# Fitting a minibinder to L-2-amino-thiazoline-4-carboxylic acid hydrolase

How does a small helical protein cover a surface where aromatic rings and prolines lie among charged side chains? It must shield the greasy groups from water without leaving polar ones buried and unpaired. That is the problem posed by this site on L-2-amino-thiazoline-4-carboxylic acid hydrolase from Bacillota.

Target sequence: MTKQKHSEARKLYDNILKYSTHEIAEKIAYDTDLIPSSSNSEKSEWVKYVSSELEKHFEEHTIKNIRMSCYCNENGKLDESKEFIRNIYKSSNTMADFVNKMNEYGAGWYIEDGCLFTKYFSCPCPMLESVDVLPTKTWCYCTVGYNKQIFEYTFDCEVEIELLESIKTGSKQCLMKVITHNKDIIK

Starting binder: QHVEDLPDTELAREFKNVFGVGIDPDSLRLLRGQAKKVRRENPGLTNDQVVMRAFIAVLAINKARQ

This is the structural model for those sequences.
């Protein structure tokens, strides 16, 4: 009976292929089996293995690109979420107004030096439930990709996102700086 | 599994799945309380529907506290 791969493994395989070969993609994503019924302990071990293997095979900018492309969008939920956020932005007169509206439900955003800072107060990744701490931010770059999708749609321009802090690399929060160079966004 | 009965980290994750963003612990506690009320009054709702309605109630609470 053919085993199905966990969606995280298939996603990682596909995104490694954009930068490398089938052989390397198979080695990294599929050498340790991850299936839909895998336990939290098995997920934790798989995450540590694939993160280490990515670091062996690629330079950091390539790792970031691979992992950013692995952002979650199960059943189009990200598409709905980014529409919600863009509608709030469109109803806002200033960046401060936008941030205040998002903070009414506890987002905890702020503006500093003209840049938006977004955050999570707990780790958003279900693959990391049994992880205490990771040695690097490699796995967490999918969160950068997730937020890049949101803010490029929201601001209708390219953004850069820096992952400043990650709970699973030892911080009290996940903190991201959102950088835009487009003069056409609200101020 | 009903969303309002999940541990805090899982509930915050479900909030992110609906709204795309994080939620601070105080607002998350309010969200859970409102979610339980919504489910009690509307037992057949999906988890996403419960989260959406609970969120509206949290916004109203936070505005009243200003």
């Amino acid at each position: 009976m053919t085993k199905q791969k966990h969606s995280e493994a298939r996603k990682l395989y596909d995104n490694i292929l954009k930068y490398s070969t089938h052989e390397i993609a198979e080695k990294i994503a599929y050498d340790t089996d991850l299936i839909p019924s895998s336990s939290n302990s098995e997920k934790s071990e798989w995450v540590k293995y694939v993160s280490s293997e990515l670091e062996k095979h690629f330079e950091e900018h390539t790792i970031k690109n691979i992992r950013m492309s692995c952002y979650c969008n199960e059943n189009g939920k990200l598409d709905e979420s980014k529409e919600f956020i863009r509608n709030i932005y469109k109803s806002s007169n200033t960046m401060a107004d936008f941030v205040n509206k998002m903070n009414e439900y506890g987002a905890g955003w702020y503006i500093e030096d003209g840049c938006l800072f977004t955050k999570y107060f707990s780790c958003p990744c279900p693959m990391l439930e049994s992880v205490d701490v990771l040695p690097t931010k490699t796995w967490c770059y999918c969160t950068v990709g997730y937020n890049k999708q949101i803010f490029e749609y929201t601001f209708d321009c390219e953004v850069e996102i820096e992952l400043l802090e990650s709970i699973k690399t030892g911080s009290k929060q996940c903190l991201m700086k959102v950088i835009t160079h487009n003069k056409d966004i609200i101020k | 599994q009903h969303v309002e009965d999940l541990p805090d980290t899982e509930l915050a994750r479900e909030f992110k799945n609906v709204f795309g963003v994080g939620i601070d612990p105080d607002s998350l506690r309010l969200l859970r309380g409102q979610a339980k009320k919504v489910r009690r009054e509307n037992p057949g709702l999906t988890n996403d529907q419960v989260v959406m309605r609970a969120f509206i109630a949290v916004l109203a609470i936070n505005k009243a506290r200003q």

Every structure and every effect on binding here is a computed prediction, with nothing measured. Each trial alters the best design so far and is compared with it. Binder positions run from 1 to 66, and all higher numbers belong to the target.

## Helix 3 near target E104

Trial 1 makes K63A, and predicted binding moves sharply downward. The binder's lysine only grazes target E104, whereas the alanine is modelled somewhere quite different, against target L78 and Y146, with a backbone hydrogen bond to E74. Binder T9 also leaves target S122. This suggests a shifted pose, though the lysine's faint contact does not explain why. K63 stays.

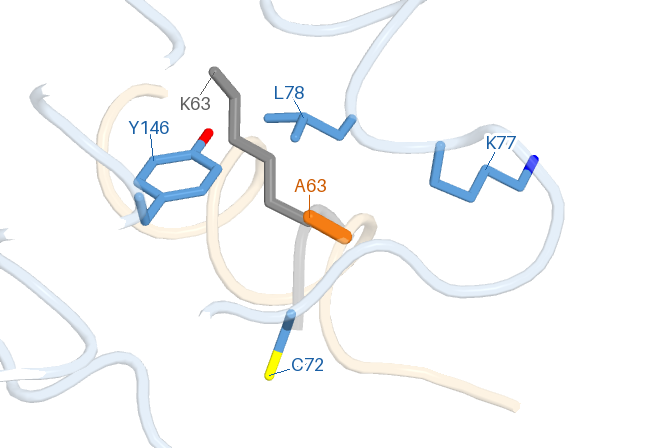
K63A near target K77, L78 and Y146, with the old binder laid onto the new pose, the old side chain gray, the new one orange and target residues blue. In every panel, a dashed line is a polar contact in that particular model; the text goes by what most predictions agree on, which may be fewer bonds.

## Helix 1 and the loop that follows

My read on trial 2, R13V, is a large predicted loss in affinity. The arginine lies against target P124 and P126, hydrogen-bonds to the P124 backbone and forms a salt bridge with E129. Valine retains only the P124 packing, probably because it is too short and has no polar tip. R13 stays.

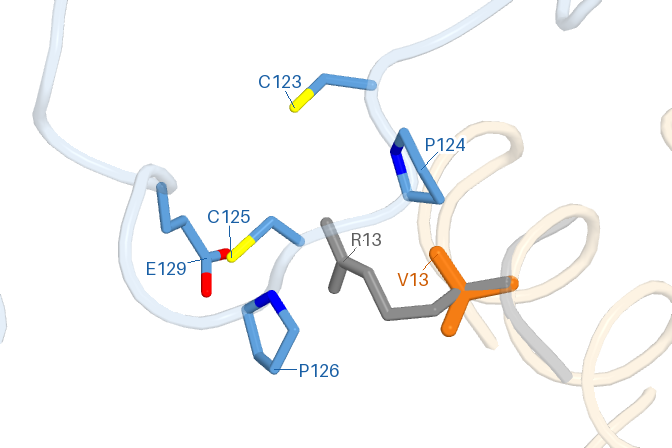
R13V beside target P124, P126 and E129.

Trial 3, K16F, is predicted to be indistinguishable from the best design so far. The ring rests on target Y120, P124 and Y146 as the lysine does, although the backbone hydrogen bond to Y146 goes. Elsewhere, binder S27 gains a hydrogen bond to the backbone of target Y105. The lysine's charge seems dispensable, but the change is not kept.

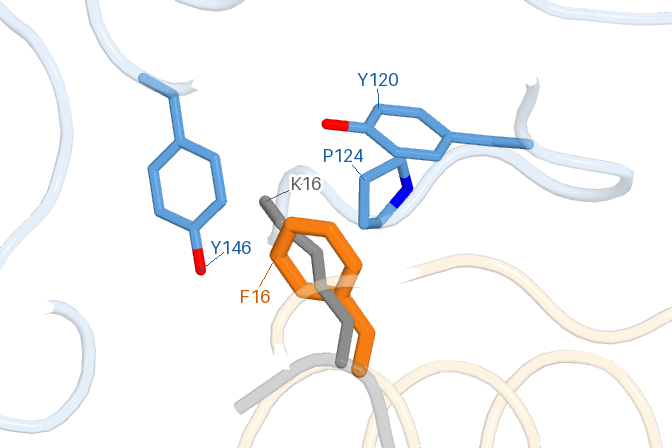
K16F among target Y120, P124 and Y146.

With K16M in trial 4, the binder is expected to hold the target about as tightly as before. Methionine keeps target Y120 and P124 and gives up Y146, while the same S27 bond appears. Lysine, phenylalanine and methionine all offer nonpolar surface, which may be what matters here. K16 remains.

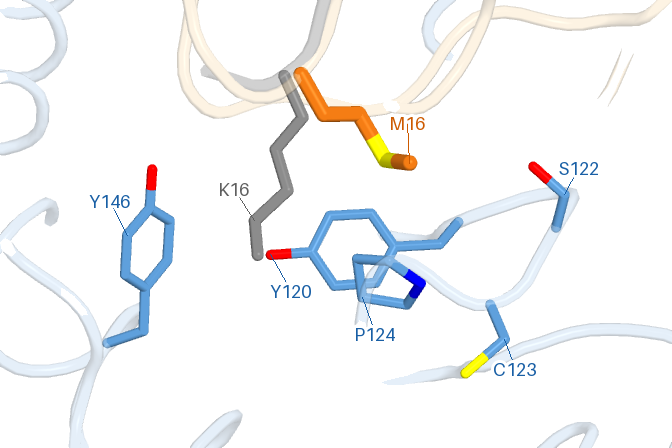
K16M with target Y120, P124 and Y146.

Trial 5 makes V18A, and predicted binding moves in neither direction. This binder position hydrogen-bonds to target S81 through its backbone, which alanine does too, so the valine side chain appears to add little. V18 is retained.

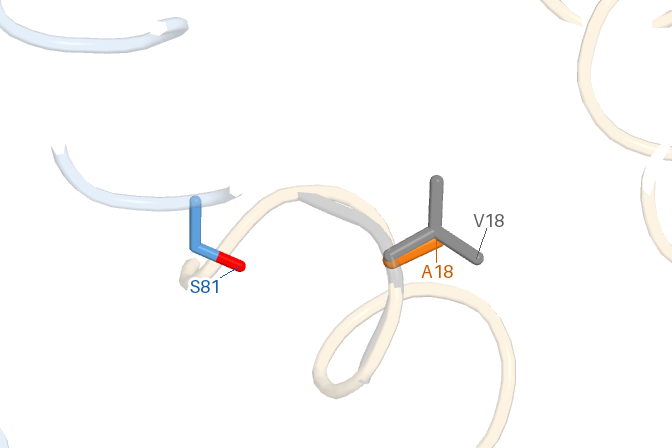
V18A next to target S81.

I read trial 6, G20V, as a large loss in computed affinity. The loop glycine makes a backbone hydrogen bond to target S81, but with valine the binder cannot be placed reliably, leaving no new contacts to interpret. Glycine may be needed for a tight space or an unusual backbone turn, and it stays.

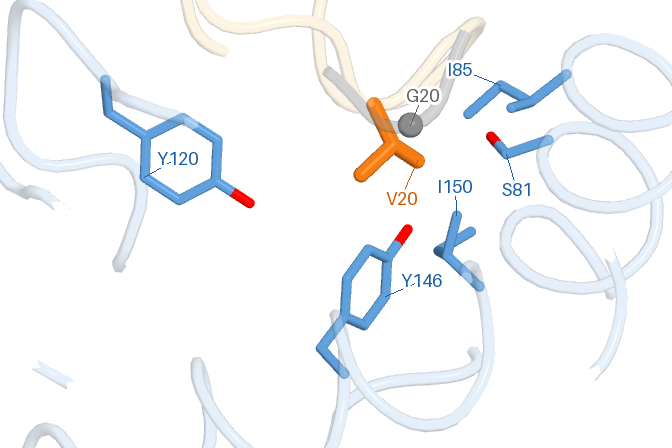
G20V with target S81, I85, Y120, Y146 and I150.

Trial 7 pairs R13I with N17S and is predicted to be far looser than the best design so far. Isoleucine covers target P124 and P126 but makes neither the backbone hydrogen bond nor the E129 salt bridge. Serine, like asparagine, only skims target K77 and S81. The changes are not separated, yet the resemblance to R13V points toward the missing polar bonds. Neither is kept.

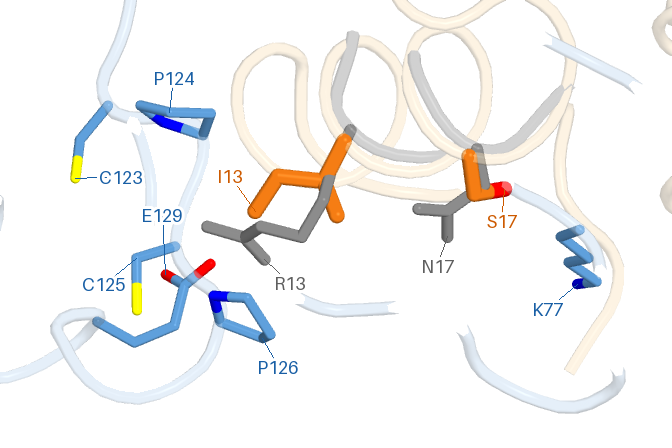
R13I and N17S with target K77, P124, P126 and E129.

## Around target E104 and Y105

With L59A in trial 8, the binder is expected to grip the target more tightly. Leucine on helix 3 touches target Y105, while the smaller alanine touches both Y105 and E104. Binder N62 and K63 now settle against E104, and Q66 hydrogen-bonds to target N100. Removing bulk apparently lets the helix come closer. L59A is carried forward.

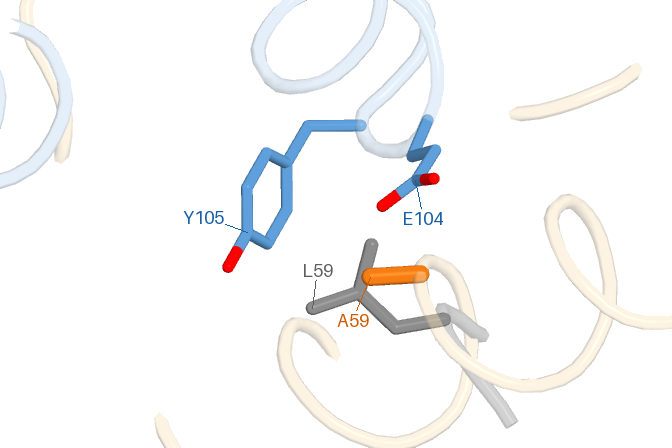
L59A facing target E104 and Y105.

Trial 9 combines K16I and I23F, and predicted binding falls steeply. Isoleucine 16 keeps its backbone bond to target Y146 but no longer packs there. In the loop, phenylalanine 23 presses on target Y105, which the old side chain merely brushes. Contacts from binder V21 to W109, N62 to E104 and Q66 to N100 disappear. The ring may wedge the surfaces apart, though either change could be responsible. Both are dropped.

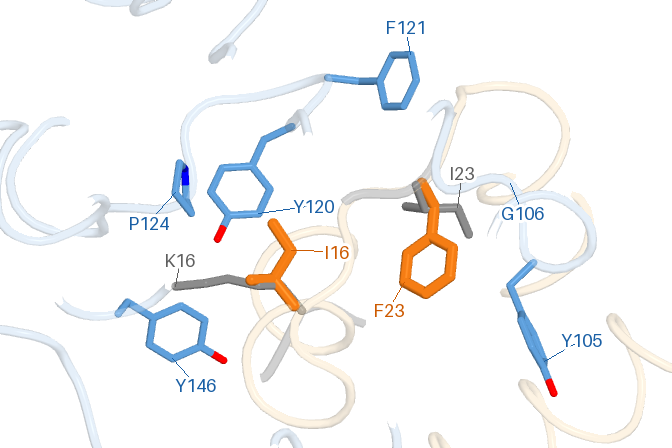
K16I and I23F with target Y105, Y120, F121, P124 and Y146.

Trial 10, K63R, is modelled as level with the best design so far. Arginine preserves the packing against target E104 and adds a salt bridge, while binder Q66 loses its bond to N100. The effects may cancel, or the bridge may be worth little in competition with water. K63 stays.

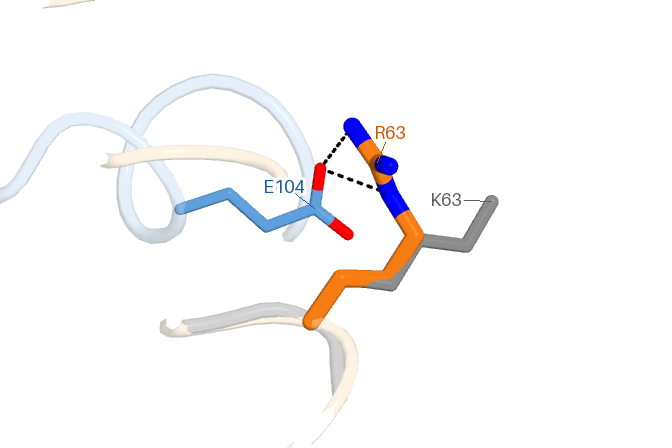
K63R beside target E104.

## The binder's N-terminal loop

With H2R in trial 11, the binder is expected to bind much as before. Neither histidine nor arginine makes a lasting contact with the target, which fits the result. The bond from binder Q66 to target N100 again drops out at no evident cost. H2 stays.

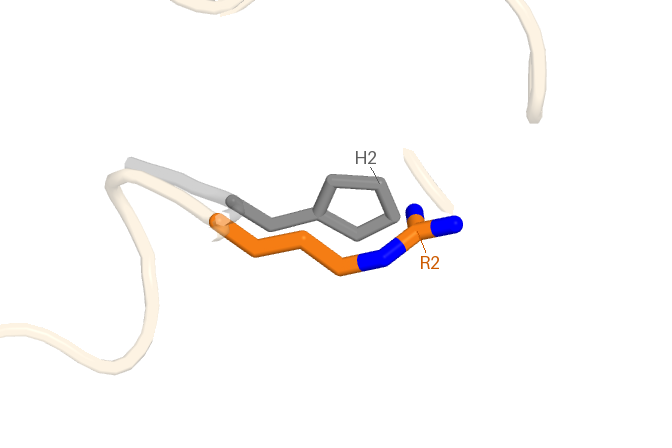
H2R, with no target residue close enough to be drawn.

## The surface spanning target K77, F84 and Y105

Trial 12 makes N17D and F19L on helix 1, and predicted binding moves upward. Phenylalanine 19 contacts target F84, whereas leucine reaches both F84 and Y105, perhaps because a branched chain fits the two rings better. Aspartate 17 could be attracted to target K77, but like asparagine it scarcely meets K77 or S81. This trial cannot divide the credit, and both changes are carried forward.

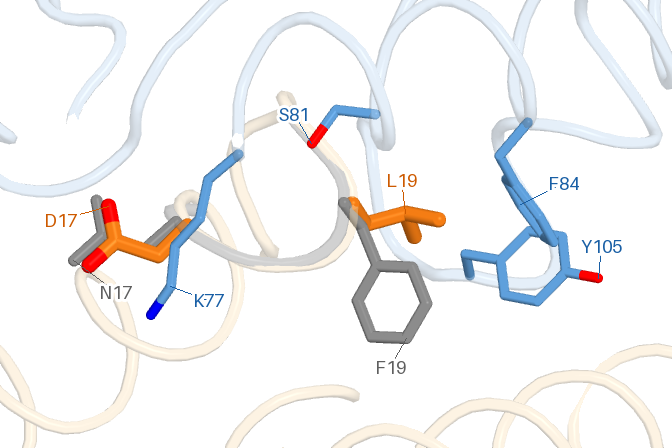
F19L and N17D with target K77, S81, F84 and Y105.

My read on trial 13, A59F, is a large drop in predicted affinity. Phenylalanine keeps target Y105, but positions 59, 62 and 63 of the binder all lose their packing against E104. As with leucine, bulk here seems to hold helix 3 away. A59 stays.

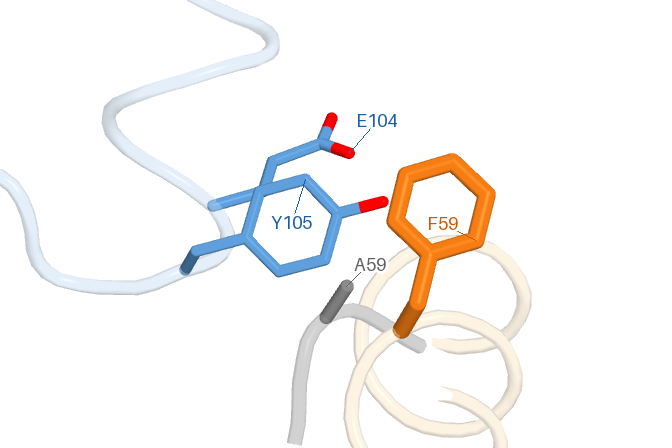
A59F facing target E104 and Y105.

Trial 14, D17P with D48V, is computed to be much looser than the best design so far. Proline gains packing against target K77 and a backbone bond to S81. On helix 3, however, valine abandons the salt bridge from D48 to K77 and finds no steady replacement. The lost charge pair, proline's strain on helix 1, or both could explain the result. Neither change is kept.

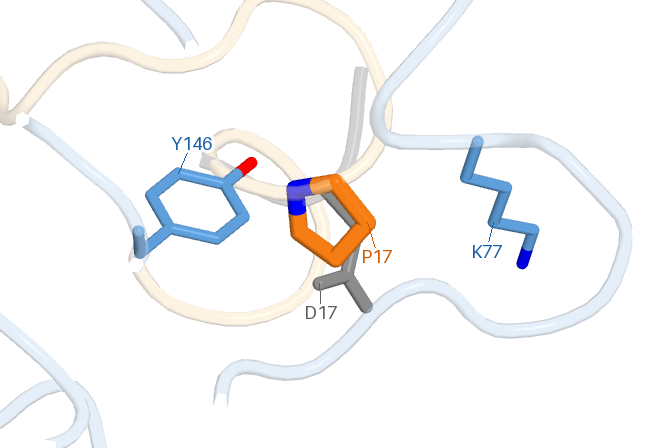
D17P near target K77 and Y146.

With L19Y in trial 15, the binder is expected to hold the target more loosely. Tyrosine touches target F84 but loses Y105, echoing the original phenylalanine, and binder V21 trades target A107 for I85. An aromatic ring probably fits this space less well than leucine, which stays.

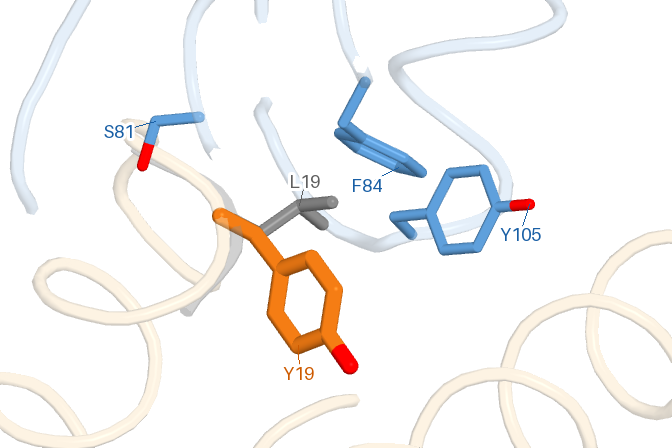
L19Y with target S81, F84 and Y105.

Trial 16 makes F55A, and predicted binding rises. This helix 3 phenylalanine lies against target F84 and Y105, and alanine keeps only Y105. In exchange, binder M52 reaches F84 and D17 gains a backbone bond to target S81. Trimming the ring seems to let its neighbors settle in. F55A is carried forward.

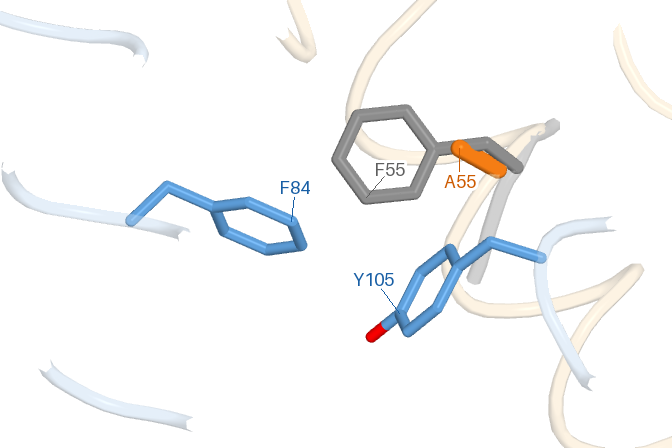
F55A beside target F84 and Y105.

## Helix 1 near target S122 and S81

I read trial 17, T9A with D17N, as no real difference in predicted affinity. Position 9 only brushes target S122 with either side chain, and asparagine 17 retains the backbone bond to S81. Unless the two changes offset each other, the charge at 17 matters little, hinting that F19L drives the gain in trial 12. Neither change is adopted.

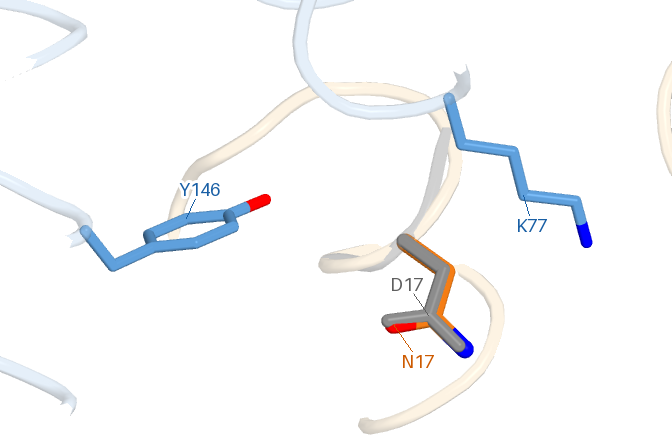
D17N near target K77 and Y146.

## The whole interface

The best design overall carries N17D, F19L, F55A and A59 in place of L59. It is predicted to bind far better than the start, and its interface is modelled with confidence.

Final binder: QHVEDLPDTELAREFKDVLGVGIDPDSLRLLRGQAKKVRRENPGLTNDQVVMRAAIAVAAINKARQ

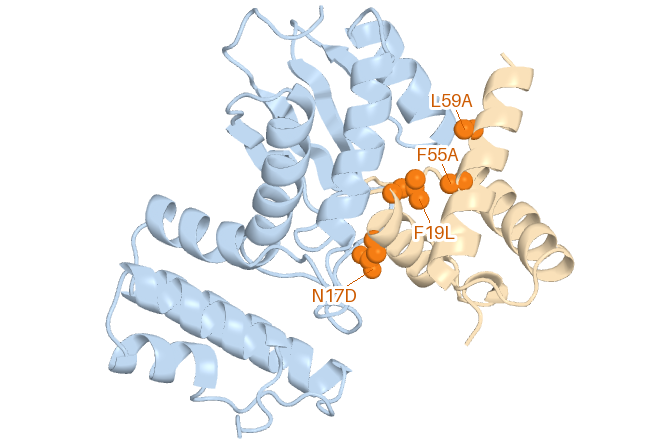
The final complex, with the target pale blue, the binder pale orange and side chains that differ from the start as orange spheres.

The predictions favor arginine at binder position 13, where it can cover the target's prolines, bond to the P124 backbone and pair with E129. They also favor glycine at 20, leucine over an aromatic ring at 19, and a side chain with ample nonpolar surface at 16, against target Y120 and P124. Positions 17 and 18 bond to target S81 through their backbones and appear more tolerant.

On helix 3, the predictions favor alanine at 55 and 59, facing target Y105, and lysine or arginine at 63, beside E104. Aspartate at 48 is probably worth keeping for target K77. They disfavor bulk at 20, 55 and 59, a purely hydrophobic residue at 13, and alanine at 63. Proline at 17 and phenylalanine at 23 are also suspect, although each is tried only alongside another change.